# Mutating a minibinder against a Bacteroidota esterase

The starting design is a 71-residue minibinder that sets two strands and a helix against strands and loops of an esterase from Bacteroidota.

Target sequence: MPRIKVDVAENPIFQTIIPVRITDLNYGNHLGNDSLLSIIHEARVQFLYSLGYSEQNFAGVGLIMADVAIEYKSQGYYADQLKVSIGVKDISRVGFDITYSITKSENGREIIVAKAKTGMVTFDYSLNKVIELPATFLEKLP

Starting design: GDDDDVDENGVRLLYEYTVTVRGIPYVVQLRYSEDDKYSLLFRPASETEWDSEYFDDLDDLREATANFNLR

Co-folded model of the target and the binder:
Amino acid sequence: MPRIKVDVAENPIFQTIIPVRITDLNYGNHLGNDSLLSIIHEARVQFLYSLGYSEQNFAGVGLIMADVAIEYKSQGYYADQLKVSIGVKDISRVGFDITYSITKSENGREIIVAKAKTGMVTFDYSLNKVIELPATFLEKLP
Amino acid sequence: GDDDDVDENGVRLLYEYTVTVRGIPYVVQLRYSEDDKYSLLFRPASETEWDSEYFDDLDDLREATANFNLR
């Protein structure tokens, strides 16, 4: 089976810092896979808020995750300060990808912890259907 | 994307993840090839046989994947 490779956007449009908490660790004293998904989700929520959106109110409709891919590069440890750099790629009629570059600084060097991608679609809960991406979202991108 | 992401039949594995549907964990793969275009493959994590659906464009794949996950 081929390895999963995640291509993140070259020019991030949003960045945030999320600390690794003790509850994020697995038995091996490392950042767990489920916790990394939670960190990505927190970063996505912050990104949407910076645009005036939420997952429940994305220009008046819903925004849901259709898929996810994570490429693990190095370990995360308790109290690491993870910089999550977000970009947007592959915009289509009903959705787009959010990409996440997750790094930390050690001894003045930037270390890649993971790269991730979530496929996002716009969803109208009242119609129970996937719908066209609101044009106002595109206007808010740099 | 390089040559090690494409199998002998020209099929590229775009993404692979797990999702729980009605309490059953599934392995899901999204794939692309020139012949089939986009495909959604899925199997219960405990099984080895894949079910598949095929789509002409990215939006159809995105819609089908979202609907599968919402089950």

On the binder's first strand, Leu13 meets the target's N-terminus and Tyr15 lies against target Ala69 and Lys117. Tyr17, and Leu30 on the second strand, rest on target Asp67. From the helix, Asp59 and Arg62 hydrogen-bond to the loop around target Ser92. Throughout, residues belong to the binder unless marked as the target's.

All structures, and all verdicts on whether binding rises, falls or holds, are computed rather than measured. Each step mutates the working design, the best so far, and is compared with it.

## Step 1: Y17N+D59S

What happens when smaller polar residues enter the first strand and the helix?

Result: Predicted binding is reduced. Tyr17 originally hydrogen-bonds to the backbone of target Ala66, and Asp59 to target Ser92 and the backbone of target Arg93 and Val94. The variant cannot be placed reliably, and either mutation could be responsible.

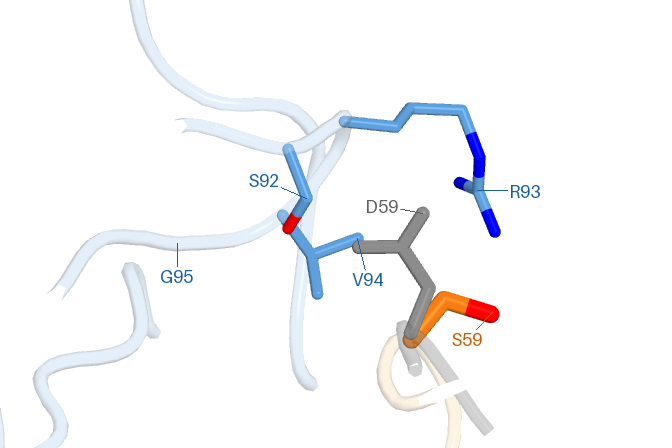
D59S is overlaid on the earlier pose, with the old side chain gray, the new orange and target Ser92 to Gly95 blue. Throughout, dashed lines are the polar contacts of just the one model drawn; the text follows the consensus of the predictions, so the two can differ.

## Step 2: Q29V+L30Y

How do valine and tyrosine fare on the second strand?

Result: Predicted binding is essentially unchanged, so the starting design stays. Val29 meets target Ile4, while Tyr30 keeps target Asp67 and reaches target Lys117. The binder shifts, however, and Leu13 leaves the target's N-terminus, perhaps cancelling the gains.

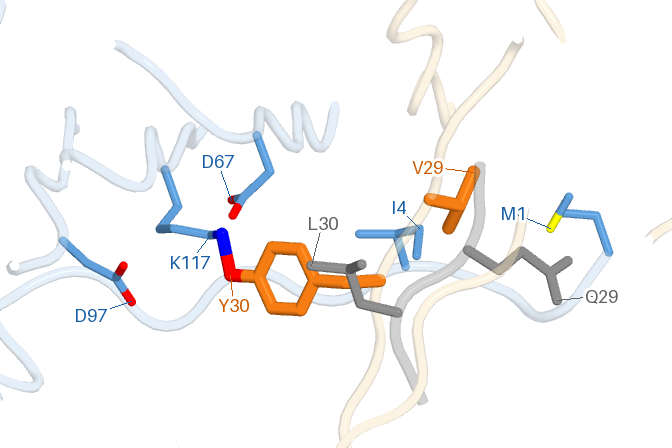
Q29V+L30Y appears with target Ile4, Asp67 and Lys117.

## Step 3: D59V

What if the helix trades aspartate for hydrophobic valine?

Result: The mutation is predicted to be harmful, and no dependable pose emerges. Valine's side chain cannot accept hydrogen bonds, so it probably forfeits aspartate's hold on the target loop.

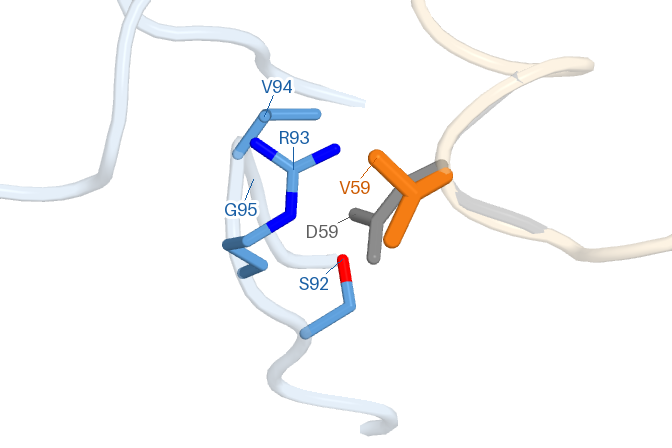
D59V is laid onto the earlier pose beside target Ser92 to Gly95.

## Step 4: D7W+L13S

What comes of tryptophan in a binder loop and serine on the first strand?

Result: Predicted binding is improved, and both mutations carry forward. Binder Asp7 has no steady partner, whereas Trp7 lies against target Pro2 and Arg3. Ser13 gives up leucine's contacts, but Leu14 now reaches target Pro2. The new packing may outweigh the loss, though neither mutation is tested alone.

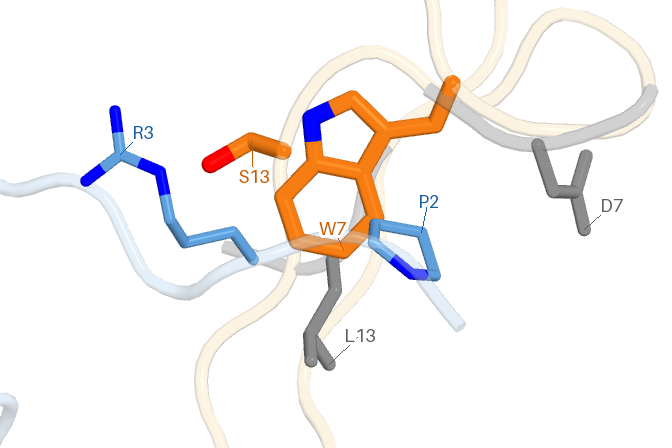
D7W+L13S is shown near target Pro2 and Arg3, with the old binder laid onto the new pose.

## Step 5: D59E+L70Y

How does the helix respond to a longer acid and an aromatic ring?

Result: Predicted binding is much weaker, with no trustworthy pose. Glutamate may overshoot the loop that Asp59 fits, or tyrosine may crowd target Phe123, where Leu70 rests.

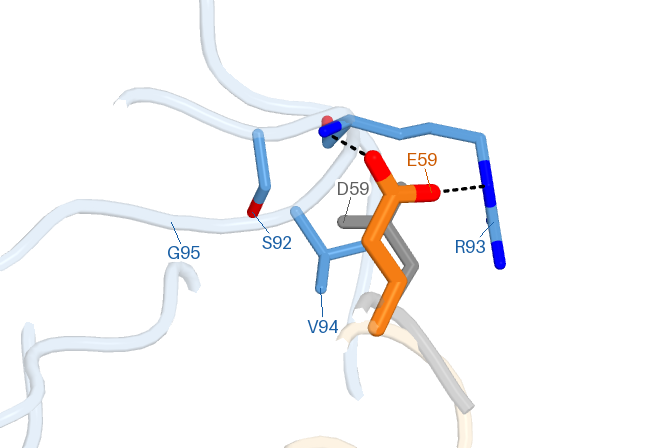
D59E appears beside target Ser92 to Gly95.

## Step 6: Y15S

What if a first-strand tyrosine shrinks to serine?

Result: Predicted binding is greatly improved, and Ser15 joins the working design. In place of the ring's contacts with target Ala69 and Lys117, serine hydrogen-bonds to target Asp67 and the backbone of target Val68. A small, neutral side chain plausibly lets the strands approach more closely. Elsewhere, Val6 and Glu8 gain contacts with the target's N-terminal stretch as Trp7 and Leu14 lose theirs.

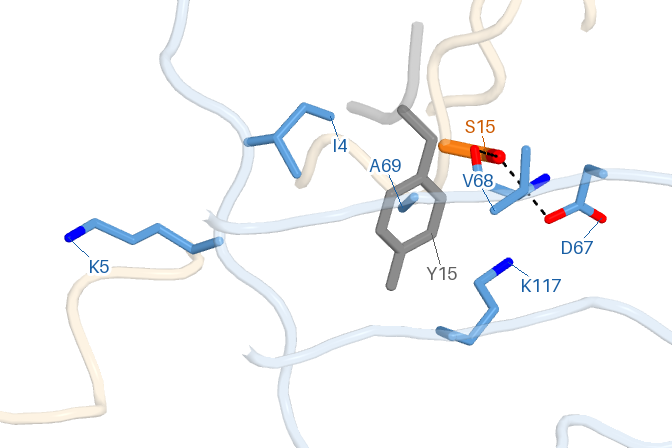
Y15S is shown with target Asp67, Val68, Ala69 and Lys117.

## Step 7: S15E+R62L

What follows when the strand gains an acid and the helix loses a base?

Result: The pair is expected to hurt badly, and its placement is uncertain. Leucine cannot reproduce Arg62's salt bridge to target Asp97 or its hydrogen bonds to target Asp90, Ser92 and Gly95. Glu15 may also repel target Asp67, serine's former partner.

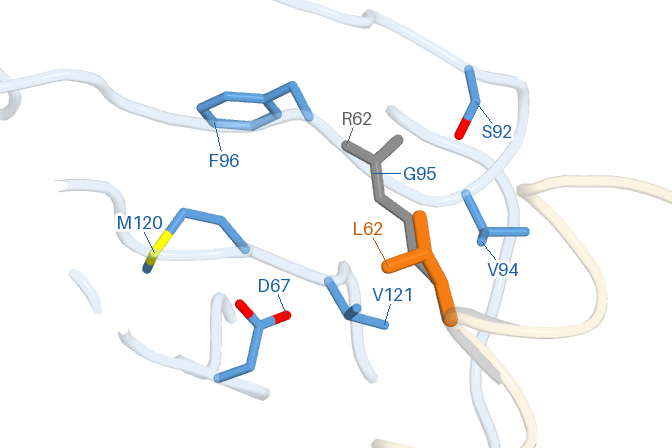
R62L is overlaid on the earlier pose near target Ser92, Gly95, Phe96 and Val121.

## Step 8: S13L+L30Q

What if leucine returns to position 13 while the second strand takes glutamine?

Result: Predicted binding is stronger, and both mutations are kept. Leu13 settles against target Ile4, which serine only grazes. Gln30 preserves the contact with target Asp67 and adds a hydrogen bond, something an amide offers and leucine cannot. Glu16 gains a backbone pairing with target Val68, although Ser15 loses its hydrogen bonds. The credit cannot be divided.

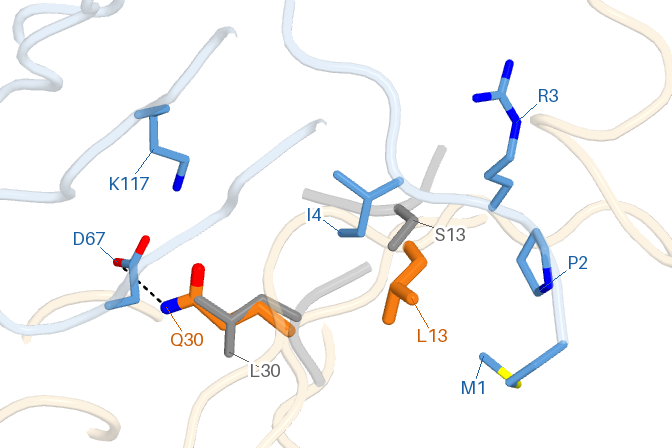
S13L+L30Q appears with target Ile4 and Asp67.

## Step 9: E16H

What does histidine do in place of a first-strand glutamate?

Result: It is predicted to be harmless but no better, and Glu16 stays. His16 adds contact with target Ile4 and retains the bond to target Val68, which uses only backbone atoms.

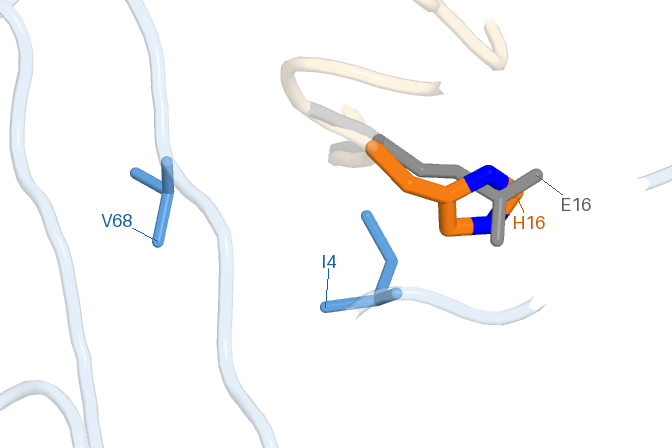
E16H is shown beside target Ile4 and Val68.

## Step 10: L13T+D59S

How do small hydroxyl side chains fare on strand and helix?

Result: The variant is inferior by the score. Thr13 still touches target Ile4. Ser59 keeps hydrogen bonds to target Ser92 and Arg93 but loses target Val94, and Arg62 slips off target Val121. Serine seems only a partial substitute for aspartate, though Thr13 may share the blame.

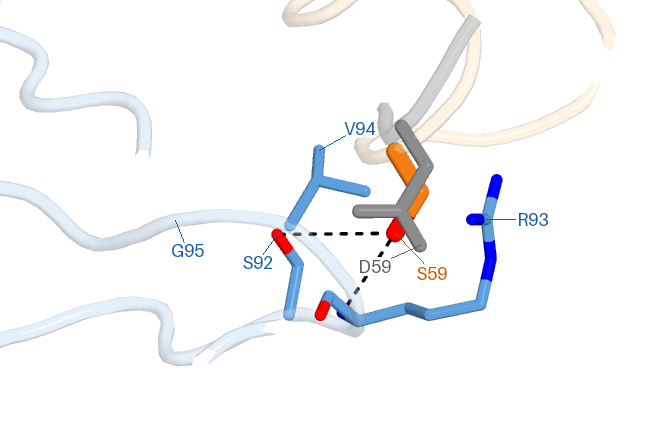
D59S appears with target Ser92 to Gly95.

## Step 11: L58Y+N69R

What happens when two helix side chains grow?

Result: Predicted binding is sharply reduced. Leu58 hardly reaches the target, whereas Tyr58 hydrogen-bonds to target Asp97 and Lys117. Arg69 bonds to the backbone of target Met65 instead of Ala66, and the binder's N-terminal loop rearranges. Tyr58 might disturb Arg62's salt bridge, but the contacts do not clearly explain the drop.

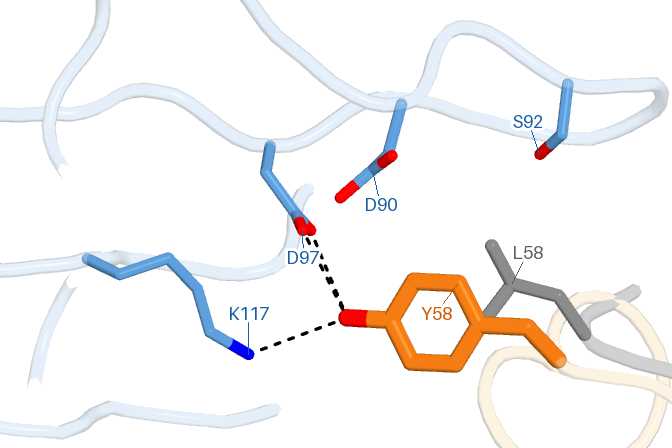
L58Y is shown with target Asp90, Ser92, Asp97 and Lys117.

## Step 12: E16F+Y17R

What if neighboring strand positions become phenylalanine and arginine?

Result: The pair is predicted to be very harmful. Phe16 lies against target Ile4 and Ala69, and Arg17 against target Met65 and Val68. The binder shifts and both positions lose their hydrogen bonds to the target backbone, suggesting that packing cannot replace strand alignment.

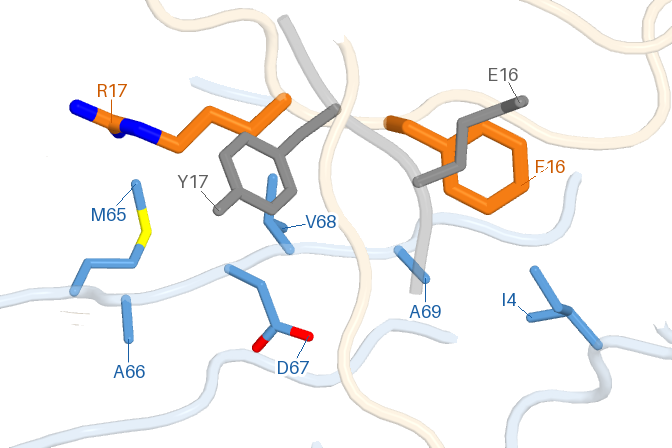
E16F+Y17R appears with target Ile4 and Met65 to Ala69.

## Step 13: E16V

How does branched valine fare at strand position 16?

Result: Predicted binding holds about level, and valine is not adopted. It suits strands and keeps the backbone bond to target Val68, which appears to matter more than the side chain.

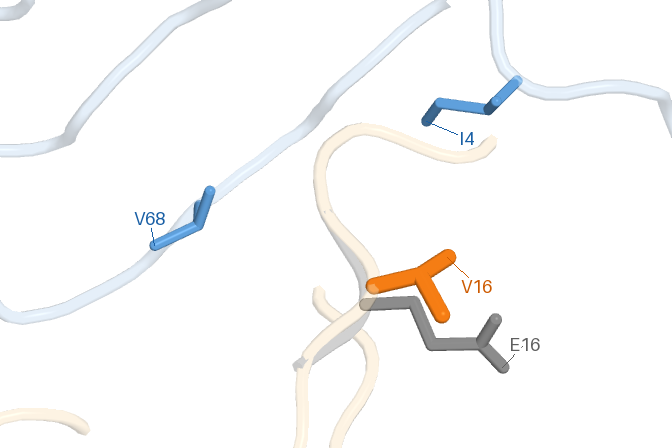
E16V is shown beside target Ile4 and Val68.

## Step 14: V6Y+R62N

What comes of tyrosine in the loop and asparagine on the helix?

Result: Predicted binding is far weaker, and no reliable pose is found. Asparagine is neutral and probably too short for Arg62's network around target Asp97. Replacing Val6, which leans on target Lys5, may contribute.

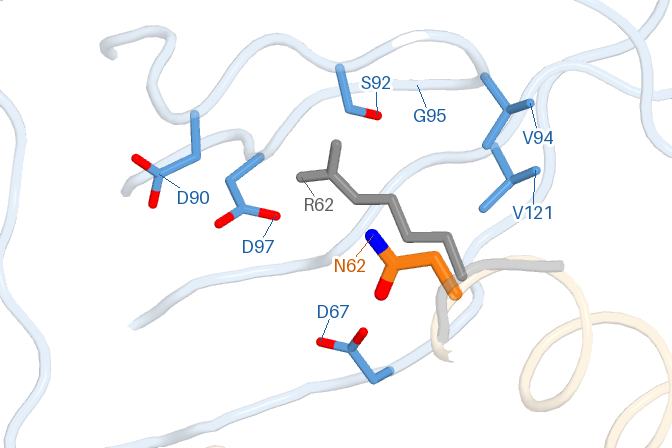
R62N appears with target Asp90, Ser92, Gly95 and Asp97.

## Step 15: S15E

What does glutamate at strand position 15 do alone?

Result: It is expected to hurt greatly. Where serine sits against target Asp67, glutamate brings like charges together. It gains a salt bridge to target Lys117, but Glu16's backbone pairing disappears. Repulsion and bulk probably outweigh the bridge, so step 7's loss cannot be pinned on R62L alone.

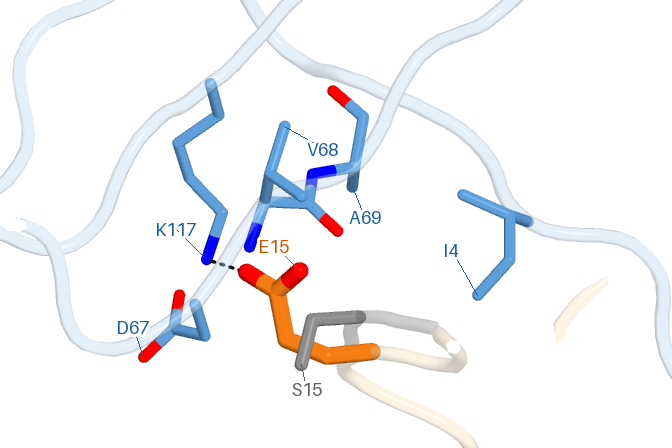
S15E is shown with target Asp67, Val68 and Lys117.

## Step 16: R12D+N69V

What if a strand charge reverses and a helix amide becomes hydrophobic?

Result: Predicted binding is about the same, and the working design stands. Asp12 loses arginine's salt bridge to target Asp7 and bond to the backbone of target Lys5. Val69 loses the bond to target Ala66. These links may be dispensable, or offset by new packing from Trp7 and Tyr17.

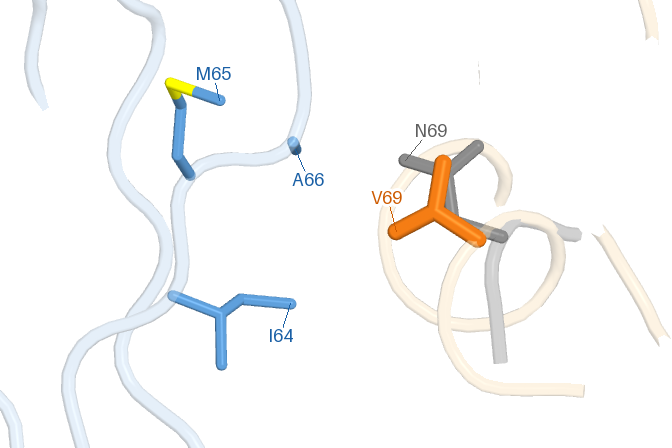
N69V appears beside target Ile64, Met65 and Ala66.

## Step 17: E8D+L14Y

How do a shorter loop acid and a strand tyrosine fare?

Result: Predicted binding is reduced. Unlike the barely engaged Leu14, Tyr14 covers target Pro2 to Ile4 and pairs with the backbone of target Lys5. However, Asp8 loses glutamate's hold on target Met1, and Val6 and Arg12 lose their earlier contacts, apparently an unfavorable exchange.

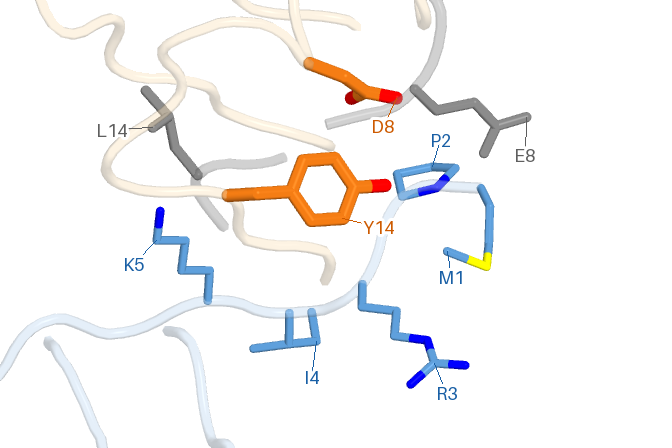
E8D+L14Y is shown with target Met1 to Lys5.

## The final design

The best design comes from step 8 and differs from the start by D7W+Y15S+L30Q. Its predicted binding is far stronger and its interface is confidently modelled, although Trp7 makes no steady contact there.

Final sequence: GDDDDVWENGVRLLSEYTVTVRGIPYVVQQRYSEDDKYSLLFRPASETEWDSEYFDDLDDLREATANFNLR

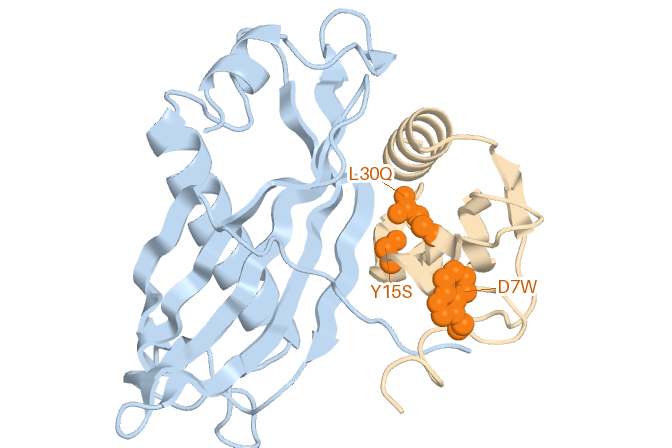
The final complex shows the target in pale blue, the binder in pale orange and the side chains of D7W+Y15S+L30Q as orange spheres.

## What this target wants

The predictions favor two anchors. On the helix, a short carboxylate at position 59 fits target Ser92 to Val94, and every variant replacing it fares worse. Arg62 supplies reach and positive charge toward target Asp97, though it is never mutated alone.

Along target Ala66 to Val68, they favor small, neutral Ser15, the clearest single gain, with backbone pairing at position 16, where glutamate, histidine and valine all serve. Tyr17, a hydrogen-bond donor at position 30 and leucine at position 13 also look useful, on the evidence of paired mutations.

The predictions argue against bulk or negative charge at position 15, enlarging positions 58 and 69 together, and trading the strand's hydrogen bonds for extra packing.